Engineer: The target is the transcription regulator PadR N-terminal domain-containing protein from Eubacteriales.

Target sequence: MTLPLSAPMLDLLVLSVIAEEDAYGYQIGRIIKRASATMKDSALYPILKRLQENHFVETYDRQFQGRNRKYYTITDAGRQYLAELTEEWERYRTVVDDIVKGGNLS

Starting nanobody, with both chains numbered sequentially: EVQLVESGGGLVQPGRSLTLSCAASGFTVSSSSMGWYRQAPGKQRELVAAIFPRGTYYADSVKGRFTISRDNAKNSIYLQMNSLRPEDTALYYCAAFGVPDSYKPYWGQGTQVTVSS

Backbone model:
């Protein structure tokens, strides 16, 4: 069973990958599939397009392994959005862990 | 259903001020990340300002002149635009980010700002 990923969670994952190092779509997709094994490449590109249209990432062309690839780089606005998503994830994770470990109805 | 309705645009002289409003329904602005974008004729849409639960962002072209804010009681965000320049002429859109169940931002219809002498 796979827990569903919300749009903010997908933004968090994608921006986290790009913020670590500029990347092209295949590289990003490979990493994201570790969290969502059922995610298809066709679902990734709308996310990247939305982030680009919102100016959280930008693109440039770069030759890699003899091929011209479209790379994504995070913007200053994207880093701010990523920081907010990271803080929300940490709060969410703490609350979920507390509930799961029990003692809620003592 | 999510809806965003912009208002407050108009024709103003350079150096003057305007306040744009964006009324939201279908979600709560208090815990949301939202922004203002603008698109001038023949140009790409650009992010002008964003407001997050814990911070704000401003594009370099408007920093120090524009201020984004929210009013939780009216479920609205605002863009205070001071020291307006002809280059600020554009259709201004309100957007909400990361709203559940959507890979696309929700956009308003836009409000026109024209800065001309």
């Amino acid at each position: 069973m796979t827990l569903p990923l919300s749009a903010p969670m997908l933004d968090l994952l994608v921006l986290s990958v790009i913020a670590e190092e500029d990347a092209y779509g295949y590289q990003i997709g490979r990493i994201i599939k570790r969290a969502s094994a059922t995610m298809k490449d066709s679902a990734l590109y709308p996310i990247l397009k939305r982030l680009q249209e919102n100016h959280f990432v930008e693109t440039y062309d770069r030759q890699f392994q003899g091929r011209n690839r479209k790379y994504y780089t995070i913007t200053d606005a994207g880093r701010q959005y990523l920081a907010e998503l990271t803080e929300e994830w940490e709060r969410y994770r703490t609350v979920v862990d507390d509930i799961v470990k029990g003692g809620n109805l003592s | 259903e999510v809806q965003l309705v912009e208002s407050g645009g108009g024709l103003v002289q350079p150096g003057r001020s305007l306040t744009l409003s964006c009324a939201a329904s279908g979600f709560t602005v208090s815990s949301s990340s939202m922004g203002w974008y603008r698109q001038a004729p023949g140009k790409q849409r650009e992010l002008v300002a964003a407001i997050f639960p814990r911070g704000t962002y401003y594009a370099d072209s408007v920093k120090g002149r524009f201020t984004i804010s929210r009013d939780n009681a009216k479920n609205s965000i605002y863009l205070q635009m001071n020291s307006l320049r002809p280059e600020d002429t554009a259709l201004y859109y309100c957007a909400a980010f990361g709203v559940p169940d959507s890979y696309k931002p929700y956009w308003g219809q836009g409000t026109q700002v024209t800065v001309s002498s």

Analyst: Every structure and binding outcome discussed here is a computational prediction, not a measurement.

Engineer: What does S33K do in the binder's CDR1?

Analyst: It is predicted to diminish binding sharply. Binder S33 only grazes target Y81, and with lysine the nanobody has no reliable placement. A long, charged side chain may not fit there.

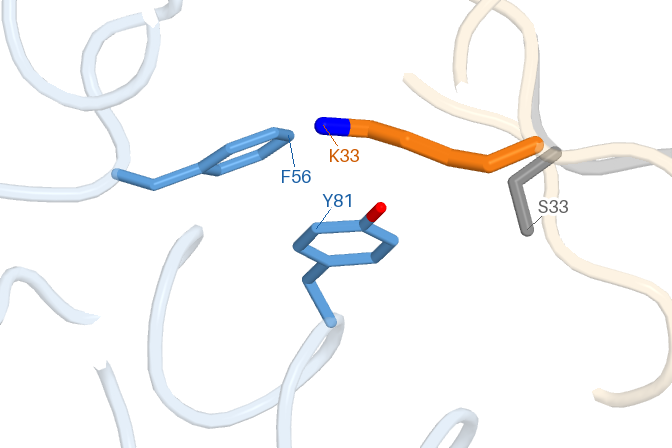
S33K overlaid on the parent pose near target F56 and Y81, with the old side chain gray, the new one orange and target residues blue. Here and below, any dashes link polar atoms that lie close in one sampled model; only those that persist from model to model count as bonds in the text.

Engineer: And F52W, in CDR2?

Analyst: The calculation strongly disfavors it. Binder F52 rests against target Q80, Y81 and E84, whereas tryptophan yields no dependable complex. That helical surface may suit a phenyl ring better than a bulkier indole.

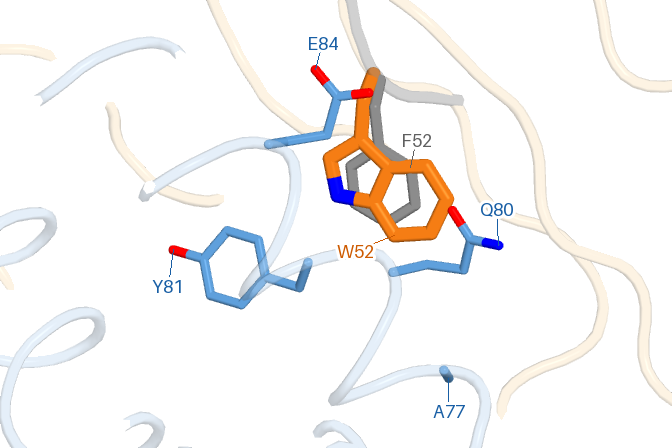
F52W overlaid on the parent pose, with target A77, Q80, Y81 and E84.

Engineer: What about Y57W in the same loop?

Analyst: It is predicted to be harmless but no gain, so the parent sequence stays. Binder Y57 lies against target D76 and A77, while tryptophan covers A77 and Q80. Either aromatic side chain seems able to serve this patch.

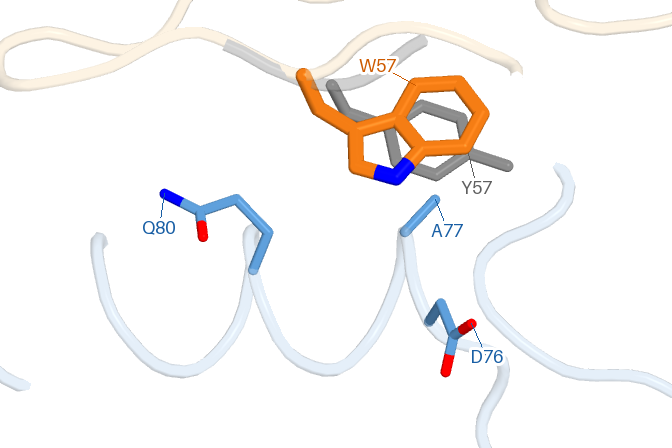
Y57W beside target D76, A77 and Q80.

Engineer: How does G55S, also in CDR2, fare?

Analyst: The modelled interface improves, and the swap enters the parent sequence. Binder G55 hydrogen-bonds to target E84 through its backbone. Serine keeps that bond and adds side-chain bonds to target Q80 and E84, so its small hydroxyl probably helps by reaching polar partners already close by.

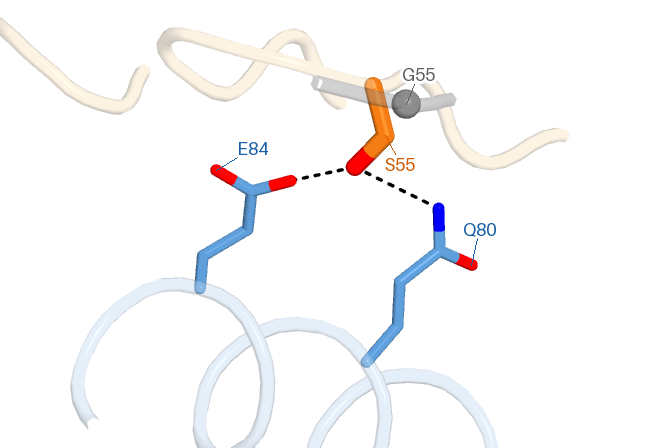
G55S beside target Q80 and E84.

Engineer: With that serine in place, what does F52V do?

Analyst: It is predicted to be very harmful. In the parent sequence, binder F52 nestles against target F56, Q80, Y81 and E84. Valine gives no credible binding arrangement, which suggests that hydrophobicity is insufficient without the ring's reach and flat shape.

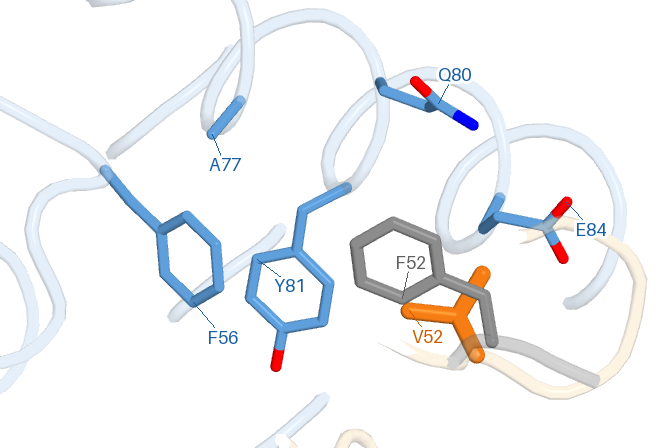
F52V overlaid on the parent pose, with target F56, A77, Q80, Y81 and E84.

Engineer: What about S31T+G98L, in CDR1 and CDR3?

Analyst: The pair is predicted to boost binding, and both swaps carry forward. Binder position 31 has no lasting contact before or after. Binder G98 only skims target A7, P8, D11 and Y81, while leucine settles against A7 and P8. That nonpolar contact is a plausible cause, though neither swap is assessed alone.

Elsewhere, binder R54 gains a salt bridge to target E88, and binder F97 a backbone hydrogen bond to target N54. The backbone bond to target H55 passes from binder R45 to L47.

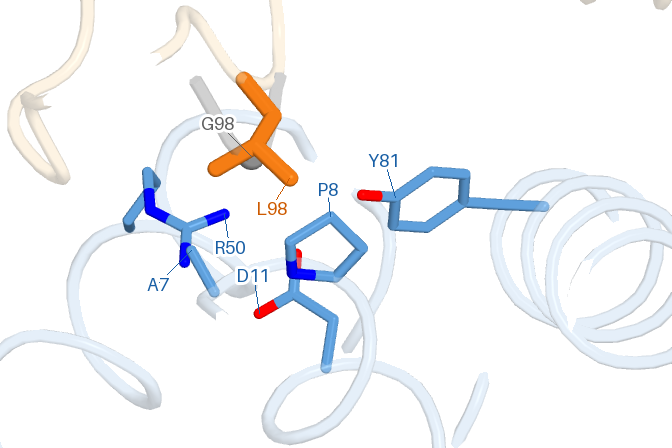
G98L among target A7, P8, D11, R50 and Y81.

Engineer: How does R54F+S55Y+T56H+F97L, across CDR2 and CDR3, compare?

Analyst: It is heavily disfavored, with no trustworthy docking. In the parent sequence, binder R54 forms salt bridges with target E84, E87 and E88, and binder S55 bonds to target Q80 and E84. Binder T56 brushes target Q80, and binder F97 lies against target N54 and F56. Removing a positive charge beside three glutamates could be costly, but no single swap can be blamed.

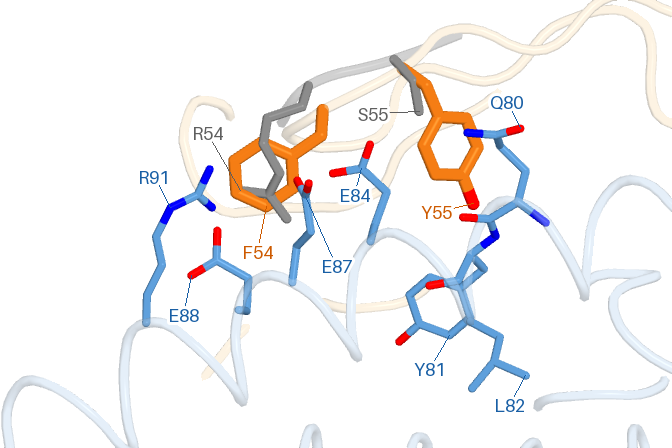
R54F and S55Y overlaid on the parent pose, near target Q80, E84, E87, E88 and R91.

Engineer: What happens with F52G?

Analyst: Predicted binding diminishes greatly, and no convincing complex forms. Glycine removes the ring that meets target F56, Q80, Y81 and E84, and may loosen the loop too. Taken with tryptophan and valine, this points to a site closely matched to phenylalanine.

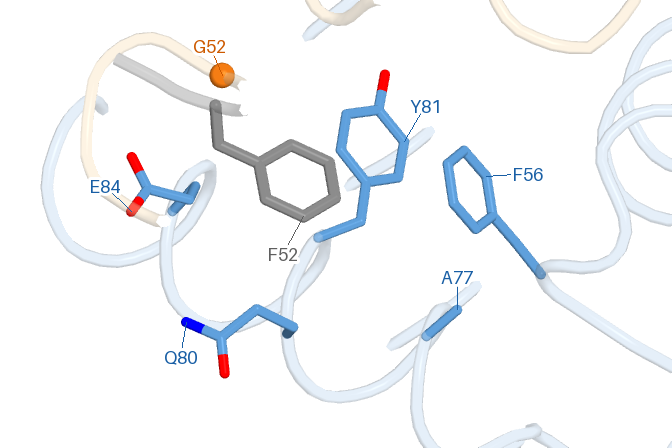
F52G overlaid on the parent pose, with target F56, A77, Q80, Y81 and E84.

Engineer: And the variant F52P+R54K+S55Y+P105M?

Analyst: The calculation disfavors it by a wide margin, leaving the binder's placement uncertain. Lysine keeps the charge of binder R54, but the F52 ring is gone and bulky tyrosine replaces the hydrogen-bonding S55. Binder P105, in CDR3, has only light contact with target R50, E53 and N54 to lose. Losing F52 might suffice, judging from the single swaps there.

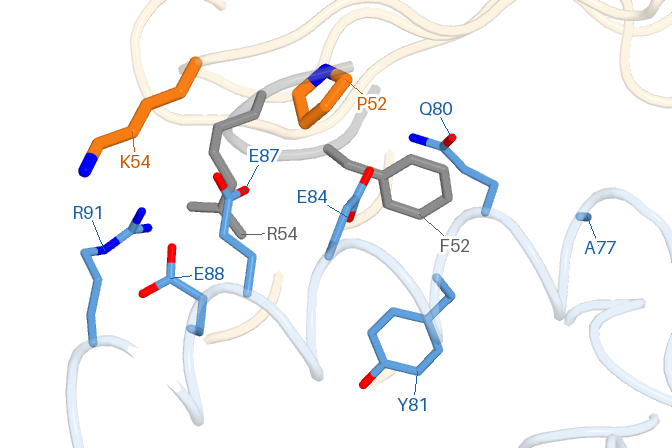
R54K and F52P near target Q80, Y81, E84, E87 and E88.

Engineer: What does Y57N do on its own?

Analyst: The modelled interface deteriorates severely. Binder Y57 covers target D76 and A77, whereas asparagine meets A77 and Q80 and hydrogen-bonds to Q80. Meanwhile, binder S55 loses its bond to target Q80, and binder L47 its backbone bond to target H55. Since tryptophan is tolerated, a broad aromatic face probably matters more here than a new hydrogen bond.

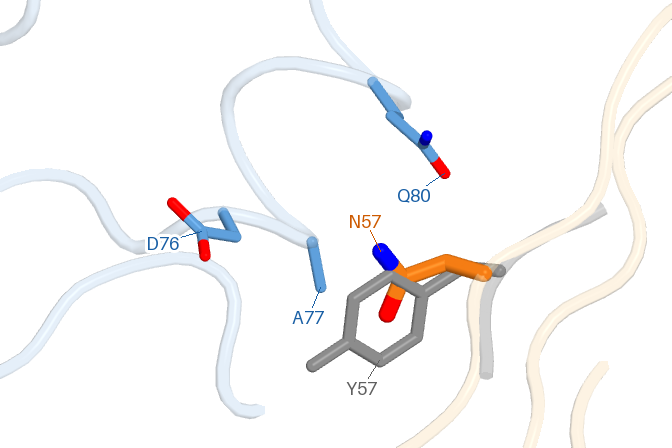
Y57N beside target D76, A77 and Q80.

Engineer: How about P105T in CDR3?

Analyst: It is predicted to be helpful and joins the parent sequence. Where proline only grazes target R50, E53 and N54, threonine sits against N54 and hydrogen-bonds to it. Giving that polar residue a hydroxyl partner is the likely benefit.

There are trade-offs: binder F97 loses its backbone bond to target N54, and binder L98 its contact with target A7. The backbone bond to target H55 returns from binder L47 to R45.

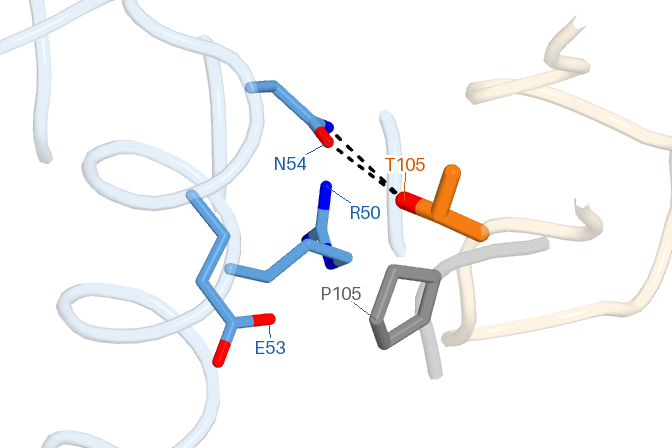
P105T beside target R50, E53 and N54.

Engineer: What follows from P53G in CDR2?

Analyst: It is predicted to diminish binding substantially. Binder P53 presses against target E84, which glycine hardly reaches. The neighboring binder R54 loses its backbone bond to target E84 and its salt bridges to E84 and E88, although binder L98 gains contact with target L85. Proline's rigidity may hold the loop so that the arginine meets its partners.

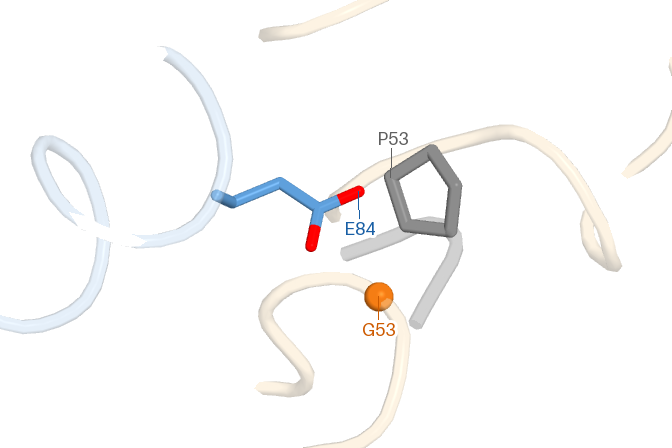
P53G beside target E84.

Engineer: And S32A+R54S+F97P+P100G, spanning all three CDRs?

Analyst: This variant is disfavored by the calculation. Serine at binder position 54 still hydrogen-bonds to target E84, but cannot form arginine's salt bridges. Proline at binder position 97 just brushes target N54, where phenylalanine leans on N54 and F56. Binder position 32 stays out of steady contact, and binder G100 comes lightly against target A7.

Binder L98 also loses target P8, and binder Y103 loses target A7 and its backbone bond to target R50. Lost charge pairing and lost packing could both contribute.

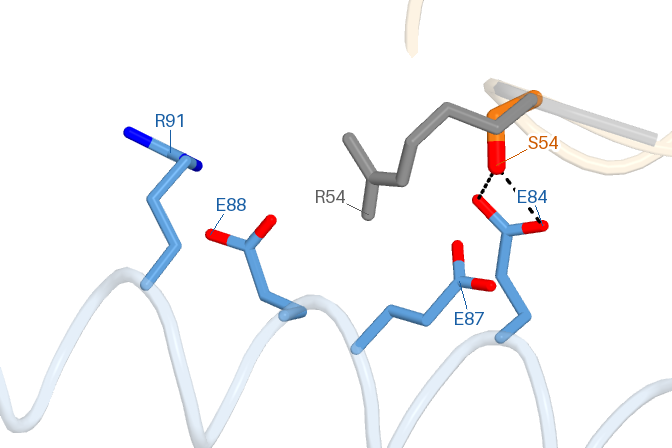
R54S near target E84, E87, E88 and R91.

Engineer: What about S33N+P100G+S102T+Y103D, in CDR1 and CDR3?

Analyst: The calculation favors it, and all four swaps pass into the parent sequence. Binder D103 gives up tyrosine's packing against target S6 and A7 but keeps the backbone bond to target R50. Binder N33 now grazes target Y81, binder T102 loses serine's faint touch on target A7, and binder position 100 has no steady contact either way.

These contacts do not readily explain the gain. Binder L98 picks up packing against target A7 and R50, so CDR3 may settle differently, but no one swap can be credited.

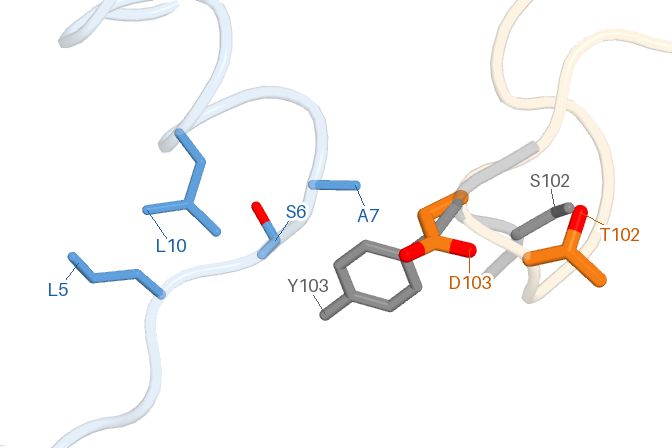
Y103D and S102T near target L5, S6, A7 and L10.

Engineer: How does R54H+S55N+Y57N+F97H fare?

Analyst: It is predicted to be highly harmful, with no well-defined complex. Histidine is mostly neutral, so it probably replaces binder R54 poorly beside target E84, E87 and E88. The variant also alters binder S55, which bonds to target Q80 and E84, and binder F97, which meets target N54 and F56. Y57N, already disfavored alone, removes the ring over target D76, A77 and Q80. Each swap's share is unknown.

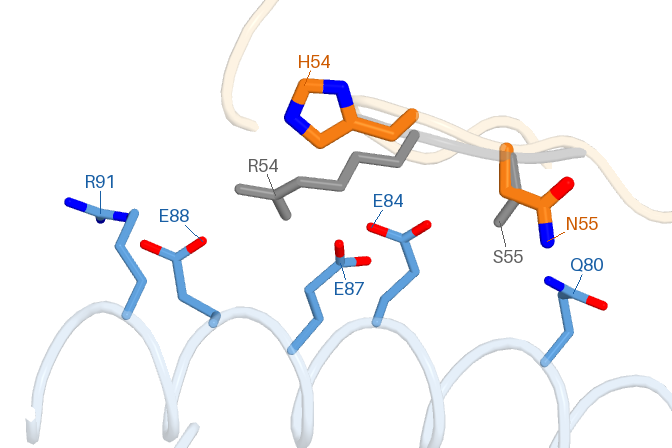
R54H and S55N overlaid on the parent pose, with target Q80, E84, E87, E88 and R91.

Engineer: And T56N in CDR2?

Analyst: The modelled interface is essentially unchanged, and the parent sequence keeps threonine. Both side chains only skim target Q80, so this exchange of small polar residues probably has little to disturb.

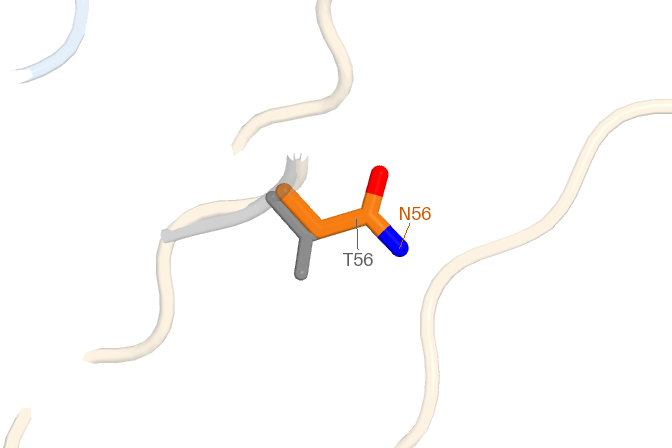
T56N, with no target residue near enough to be drawn.

Engineer: Which design comes out best overall?

Analyst: The one carrying S31T+S33N+G55S+G98L+P100G+S102T+Y103D+P105T. The calculation favors it greatly over the start and models its interface with confidence.

Final sequence: EVQLVESGGGLVQPGRSLTLSCAASGFTVSTSNMGWYRQAPGKQRELVAAIFPRSTYYADSVKGRFTISRDNAKNSIYLQMNSLRPEDTALYYCAAFLVGDTDKTYWGQGTQVTVSS

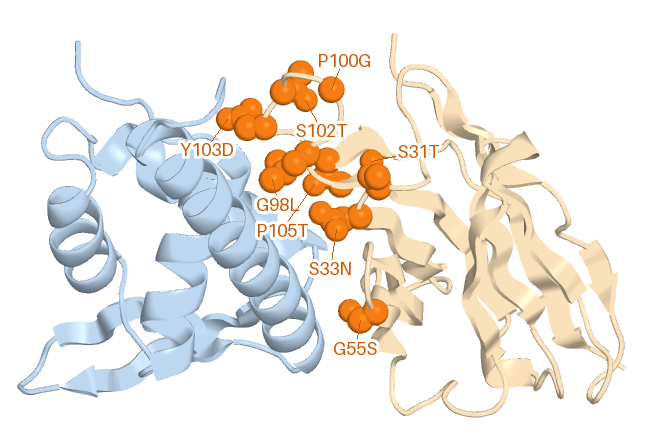
The whole final complex, with the target pale blue, the binder pale orange and side chains that differ from the start as orange spheres.

Engineer: What does this target want from a binder?

Analyst: The predictions favor a CDR2 fitted to the target helix around Q80 and E84. That means phenylalanine at binder position 52, proline at 53, arginine at 54 facing the target's glutamates, a small hydroxyl at 55 and an aromatic ring at 57.

In CDR3, they favor a hydrogen-bonding threonine at binder position 105, beside target N54. They also support hydrophobic packing by binder F97 against target N54 and F56, and by binder L98 against target A7, P8 and R50, though that evidence comes from combined swaps. The binder's framework residues Y37, R45 and L47, never varied, hold the target's N54 and H55 region.

The predictions argue against replacing binder F52 with something larger or smaller, and against glycine at binder position 53, asparagine at 57 or lysine at 33. Every variant lacking binder R54 is also disfavored, although each carries other swaps too.